Biochemist: The target is proteasome assembly chaperone 3 from Nitrososphaerota, possibly just one domain of it: MTDKLVDEILSLNDELFHLSILKYTNGYLVSVSEGKEPTLGSISLSLKQSNLVNTTIITPSLFSPMVPQLVSELASESSNGIGISSVYLTKDLKPDTVISIIETIKSHLKKL

The starting binder is a 112-residue nanobody: EVQLVESGGGLVQAGGSLRLSCVASGITASTAPIAWYRQPPGNERDWVATIYERYELYADSVKGRFTVSRDNAKNTLYLQMNSLEPEDTATYYCWDIKRKIWGQGTLVTVSS

Structure prediction before any mutation:
Amino acid sequence: MTDKLVDEILSLNDELFHLSILKYTNGYLVSVSEGKEPTLGSISLSLKQSNLVNTTIITPSLFSPMVPQLVSELASESSNGIGISSVYLTKDLKPDTVISIIETIKSHLKKL
Amino acid sequence: EVQLVESGGGLVQAGGSLRLSCVASGITASTAPIAWYRQPPGNERDWVATIYERYELYADSVKGRFTVSRDNAKNTLYLQMNSLEPEDTATYYCWDIKRKIWGQGTLVTVSS
Repeated sequence: MTDKLVDEILSLNDELFHLSILKYTNGYLVSVSEGKEPTLGSISLSLKQSNLVNTTIITPSLFSPMVPQLVSELASESSNGIGISSVYLTKDLKPDTVISIIETIKSHLKKL
Repeated sequence: EVQLVESGGGLVQAGGSLRLSCVASGITASTAPIAWYRQPPGNERDWVATIYERYELYADSVKGRFTVSRDNAKNTLYLQMNSLEPEDTATYYCWDIKRKIWGQGTLVTVSS
């Protein structure tokens, strides 16, 4: 049985992040955590119906608030369904790091 | 092969404007995560601006003065630099964040 779960440690610009992606028939749950341990953080929900994506911020982020929104939107677009993100950060990320995280998630979603 | 080629640099008086171009080949600039960096003489490269997804991101030192944009038909990113100061003197580079590819750079000199 092929595992459709992503669970890995990313090393980006001397910082570590835990990335988890769970695939569901109608969506993805994507978790990004600063550090090695999976930790719940700011949560956003995105829904794609027809050609529209609507995003709801469930728990606002104090740091890099675009990240949970981008992640849930990407998950929703890629599944043509529901995207849920959990993003745990203790500080703002550099733009290069943000983009590297999002591009890594894109790459995984194309394979799933 | 993937290449990024910067142009538009030159000598300009303080308070003046320049528009830099970054022509991409071997990749589609509209989907590639490309950033503008600059390297002042004798210093390390510093992030300047990025256009990514629906977001434009700027370093604090250039907010309100610089504008990043792209022309998908020409596969080109632009950096419009207004109200230039001598401290903006640097070699300006494009950086493909995913592929870790630098362009060759274009020199901007801002004279007092």

Where do they meet?

Structural biologist: On a mostly helical face of the target, where hydrophobic M66, L70, P95, I99 and I102 lie among charged E73, E77, D96, E103 and K106. Every structure and binding change here is a computational prediction, not an observation. Numbering runs sequentially along each chain, without an antibody scheme. The nanobody uses its CDR2 loop, P33 in CDR1, W47 in the framework, and W95 and I97 in CDR3. Each variant is compared with the template, meaning the best design so far.

Biochemist: What does T50→I in CDR2 do?

Structural biologist: Predicted binding is essentially unchanged. Isoleucine swaps threonine's hydroxyl for more hydrocarbon, yet rests against the same target residue, I99. Binder W95 also loses its hydrogen bond to target D96. The template stays.

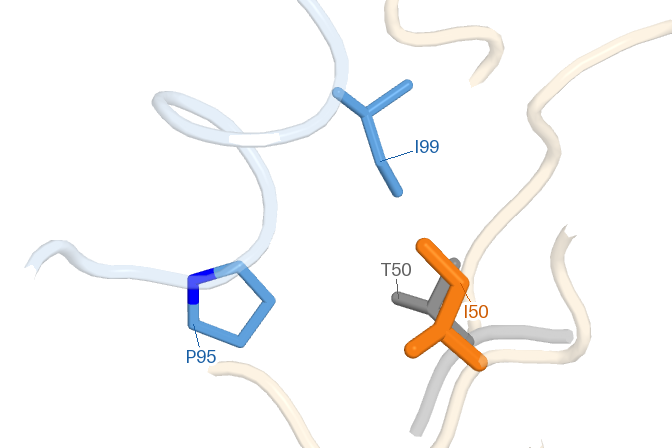
T50→I near target P95 and I99, with the old side chain gray, the new one orange and target residues blue. Only one of the repeated predictions is pictured each time, with dashes for its possible hydrogen bonds; the text follows the consensus of the predictions, so the two can differ.

Biochemist: And the charge reversal E53→R, in the same loop?

Structural biologist: It scores level with the template and is not kept. The glutamate forms a salt bridge with target K106 but sits near the like charge of E103. Arginine pairs with target E77 instead and still lies against L70. Binder W95 again loses its hydrogen bond, so the benefits and costs may cancel.

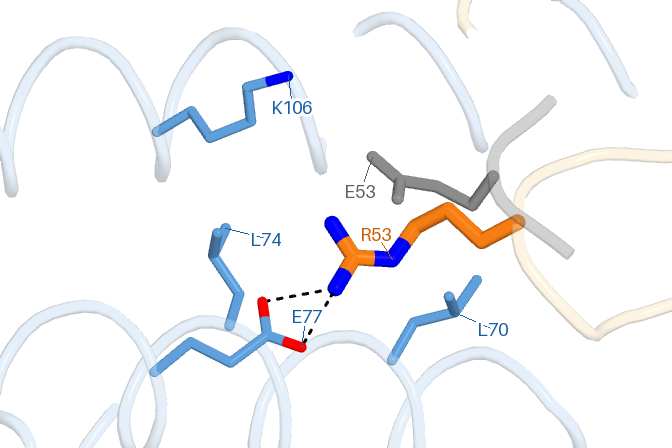
E53→R with target L70, L74, E77 and K106.

Biochemist: How about P33→S + Y55→F, in CDR1 and CDR2?

Structural biologist: That variant is predicted to bind more weakly. In the template, P33 touches target I99 and E103, while Y55 covers target M66 and L70. Serine gives up a rigid, nonpolar ring and phenylalanine lacks a hydroxyl, but the variant cannot be placed reliably, and I can't divide the blame.

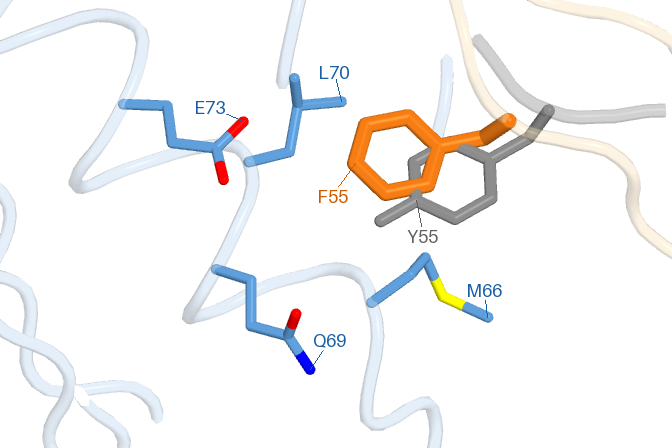
Y55→F with target M66, Q69, L70 and E73.

Biochemist: What happens with L57→N in CDR2?

Structural biologist: The modelled interface deteriorates. The leucine has no consistent contact with the target in this template, and the asparagine variant settles into no dependable position, so the contacts offer no explanation.

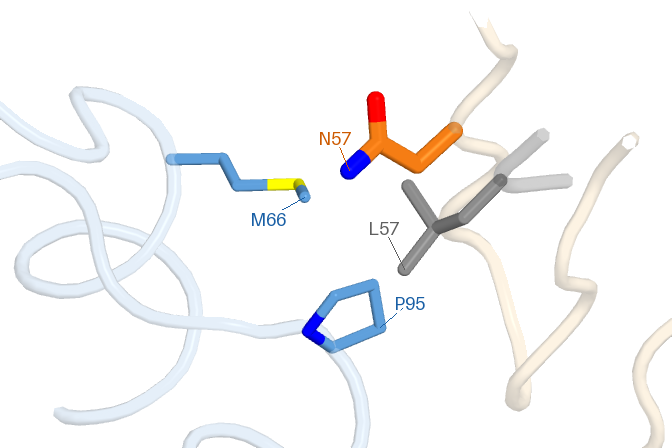
L57→N with target M66 and P95.

Biochemist: And R54→V, also in CDR2?

Structural biologist: A predicted loss. The arginine makes a salt bridge to target E73, which a short, uncharged valine cannot reproduce. That is a plausible cause, though the variant's placement is too uncertain to confirm it.

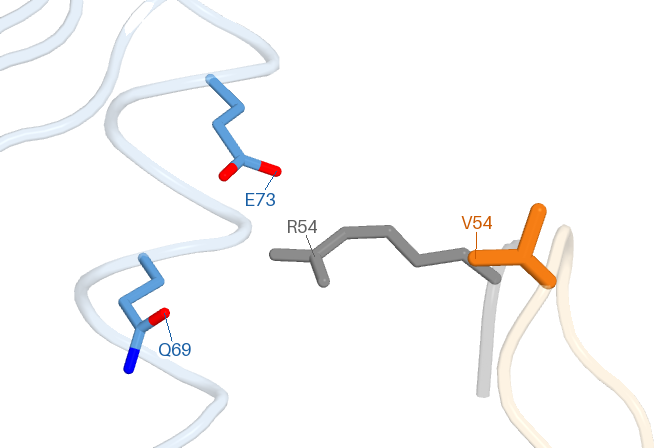
R54→V, laid onto the template's pose, with target Q69 and E73.

Biochemist: What about Y52→T in that loop?

Structural biologist: It scores below the template. The tyrosine lies across target I99 and I102 and hydrogen-bonds to E103. Threonine keeps a hydroxyl but probably lacks the reach and surface for those jobs. No trustworthy arrangement emerges, and the starting design remains the template.

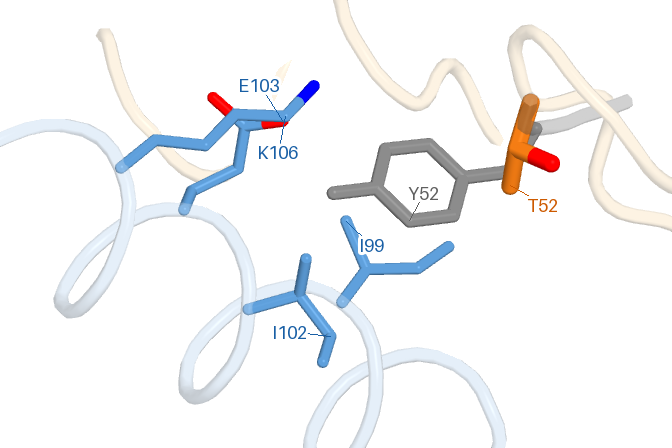
Y52→T, superimposed on the template's pose, with target I99, I102, E103 and K106.

Biochemist: Suppose we combine T50→I + E53→R?

Structural biologist: Together they are predicted to bind more tightly, and this becomes the template. I50 now reaches target P95 as well as I99, while R53 trades the glutamate's mixed surroundings for the bridge to target E77. Binder Y55 adds contact with target Q69 and a hydrogen bond to E73, and binder I97 reaches target P95. Neither replacement helps alone, so I infer that the pair lets the loop seat better.

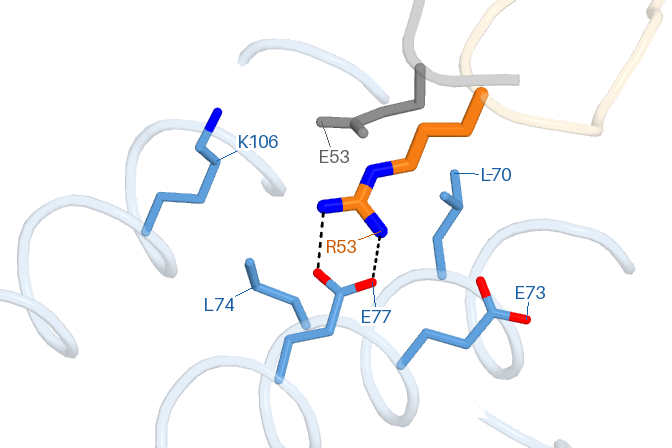
E53→R with target L70, E73, L74, E77 and K106.

Biochemist: From there, what does R53→S do?

Structural biologist: It is computed to be unfavorable. Serine only grazes target L70 and loses the bridge to E77, and binder I97 slips off target P95. Binder Y52 regains its contacts with target I102 and E103, apparently without compensating. With I50 present, arginine's length and charge seem useful, so it stays.

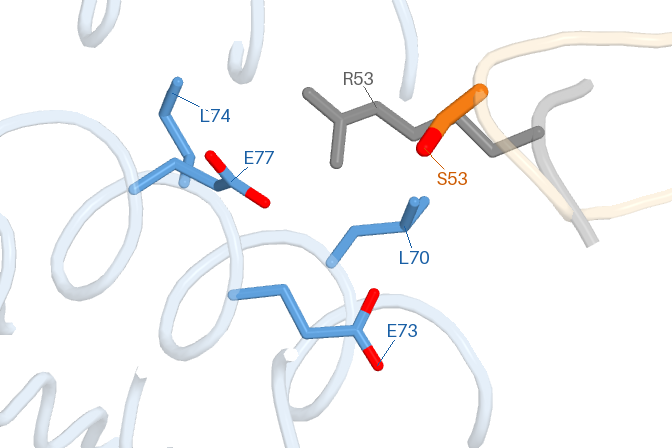
R53→S with target L70, E73, L74 and E77.

Biochemist: And Y55→F + I97→R, in CDR2 and CDR3?

Structural biologist: The pair scores below the template. Phenylalanine still covers target M66, Q69 and L70, but loses the hydrogen bonds to Q69 and E73. R97 gains a salt bridge to target D96 and a hydrogen bond to S100 while leaving P95. Elsewhere, binder Y37 loses a hydrogen bond to target D96, and binder K98 leaves target E103. Either replacement could be responsible, but a new salt bridge clearly guarantees nothing.

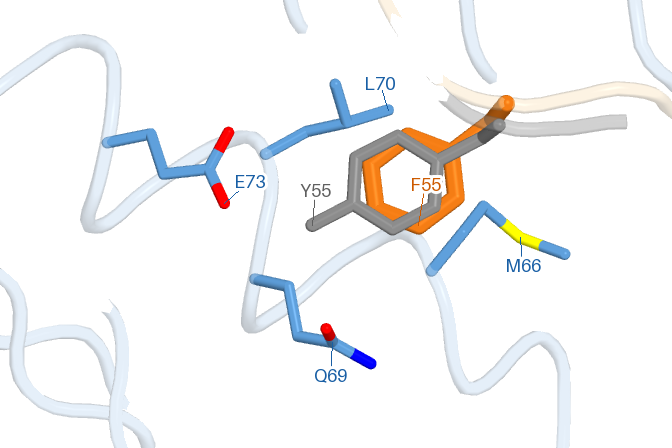
Y55→F beside target M66, Q69, L70 and E73.

Biochemist: What if we make R54→Y?

Structural biologist: The variant is predicted to bind more weakly. Tyrosine still reaches target E73, but with a neutral hydrogen bond in place of the salt bridge. Neighbouring Y55 loses its hold on that glutamate, and binder I97 leaves target P95. Taken with the valine result, this suggests position 54 benefits from a positive charge.

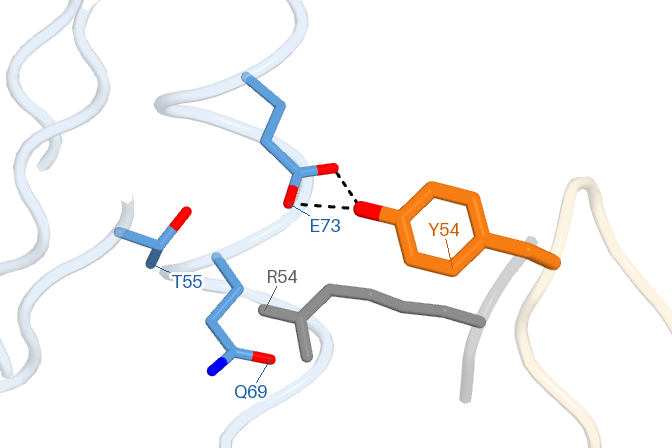
R54→Y with target T55, Q69 and E73.

Biochemist: How does Y55→A fare?

Structural biologist: The modelled interface deteriorates. Alanine still touches target M66 and L70, but gives up the packing and hydrogen bonds with Q69 and E73. Binder I50 picks up target M66, and R54 bonds to the backbone of target V53, yet these apparently cannot replace a broad ring with a polar tip.

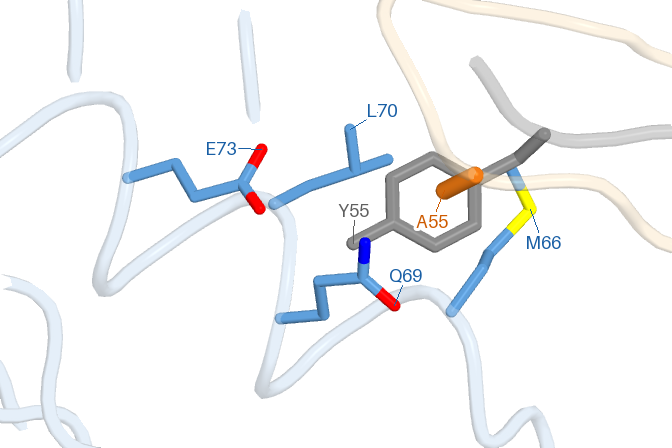
Y55→A with target M66, Q69, L70 and E73.

Biochemist: And Y55→E?

Structural biologist: A large predicted loss, with no reliable docking. Glutamate would put a negative charge where the ring covers hydrophobic M66 and L70 on the target, right beside acidic E73. Burial and repulsion could explain why it fares worse than alanine, which merely removes the ring.

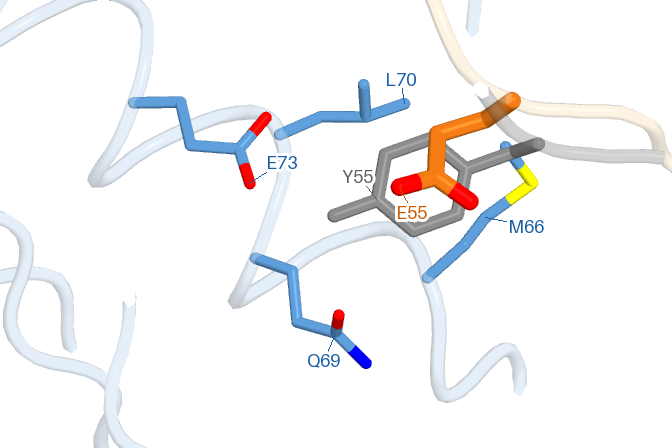
Y55→E with target M66, Q69, L70 and E73.

Biochemist: What about changing both of those CDR2 tyrosines, Y52→S + Y55→F?

Structural biologist: That scores far below the template, and its position on the target is uncertain. Serine removes the ring that now spans target L70 and I99, while phenylalanine removes the hydroxyl serving Q69 and E73. The threonine result makes position 52 a suspect, but this variant cannot separate the two.

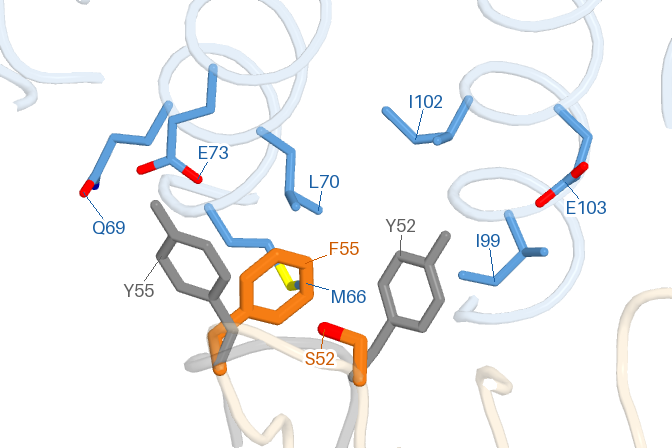
Y52→S + Y55→F, laid onto the template's pose, with target M66, Q69, L70, E73, I99, I102 and E103.

Biochemist: What does L57→N do on the template carrying I50 and R53?

Structural biologist: Here it is predicted to bind much more tightly, and it becomes the template. The leucine touches target M66, whereas asparagine lies against S64, a polar loop residue suited to its amide. Binder I50 now reaches M66, R54 hydrogen-bonds to target T55, and framework K63 bridges to target D92, although binder Y37 loses its bond to target D96. The same replacement is a predicted loss in the starting design, so its value seems to depend on how I50 and R53 seat the loop.

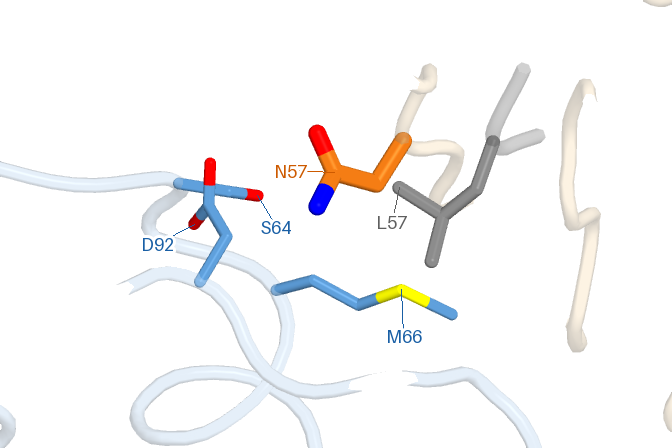
L57→N with target S64, M66 and D92.

Biochemist: And I97→V in CDR3?

Structural biologist: A predicted gain, and it is carried forward. Valine is one carbon smaller but keeps the contacts with target P95, D96 and I99. Binder A35 and Y37 now close onto P95, and binder W95 rests against D96 instead of hydrogen-bonding to it. The smaller side chain may let its neighbours approach more closely.

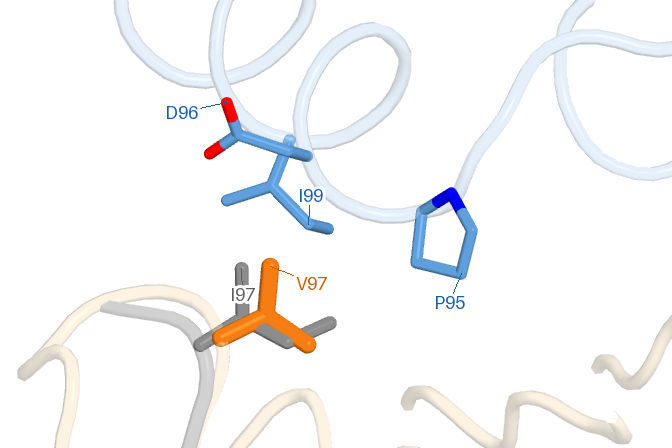
I97→V with target P95, D96 and I99.

Biochemist: What comes of P33→I in CDR1?

Structural biologist: It is computed to be strongly unfavorable. Isoleucine touches target I99 just as proline does, but binder I50 and Y52 both lose contact with that residue. The bulkier side chain may crowd them out, or the loop may need proline's rigidity. Proline stays.

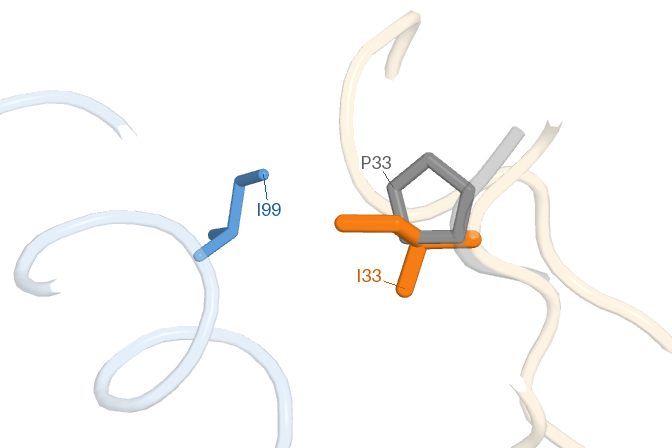
P33→I with target I99.

Biochemist: And its neighbour, I34→L?

Structural biologist: Predicted binding hardly moves. Neither side chain makes lasting contact with the target, and the two are similar in size and chemistry. The template keeps isoleucine.

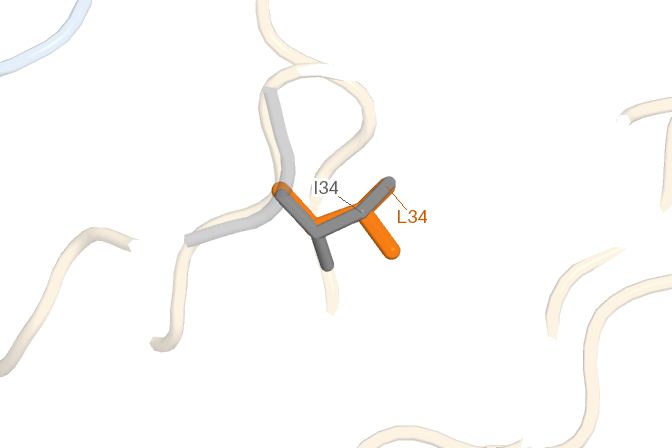
I34→L, with no target residue close enough to be drawn.

Biochemist: Which design comes out best overall?

Structural biologist: The one carrying T50→I + E53→R + L57→N + I97→V. It scores far above the start, with a confidently predicted interface, though real binding is unknown. Its sequence is: EVQLVESGGGLVQAGGSLRLSCVASGITASTAPIAWYRQPPGNERDWVAIIYRRYENYADSVKGRFTVSRDNAKNTLYLQMNSLEPEDTATYYCWDVKRKIWGQGTLVTVSS

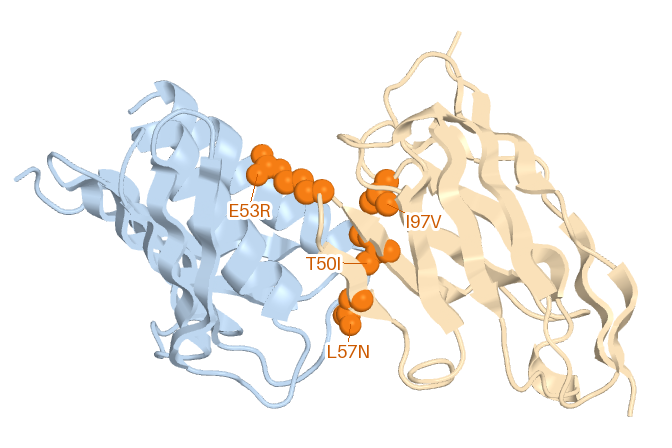
The final complex, with the target pale blue, the binder pale orange and the side chains that differ from the start as orange spheres.

Biochemist: So what does this target want from a binder?

Structural biologist: The predictions favor a snug nonpolar centre with matching polar groups around it. Binder P33, A35, Y37, W47, I50 and V97 surround target P95 and I99, with valine preferred to isoleucine at 97. Aromatic Y52 spans target L70 and I99, and Y55 covers M66, Q69, L70 and E73. Long, positive side chains at 53 and 54 meet target E73 and E77, while binder K63 and K98 pair with target D92 and E103. A small amide at 57 suits target S64, but only in the background with I50 and R53.

The predictions argue against shrinking the tyrosines at 52 and 55, putting an acid at 55, neutralizing either arginine, or replacing P33 with a bulkier residue. They also favor judging each replacement in context, because its effect can reverse once its neighbours change.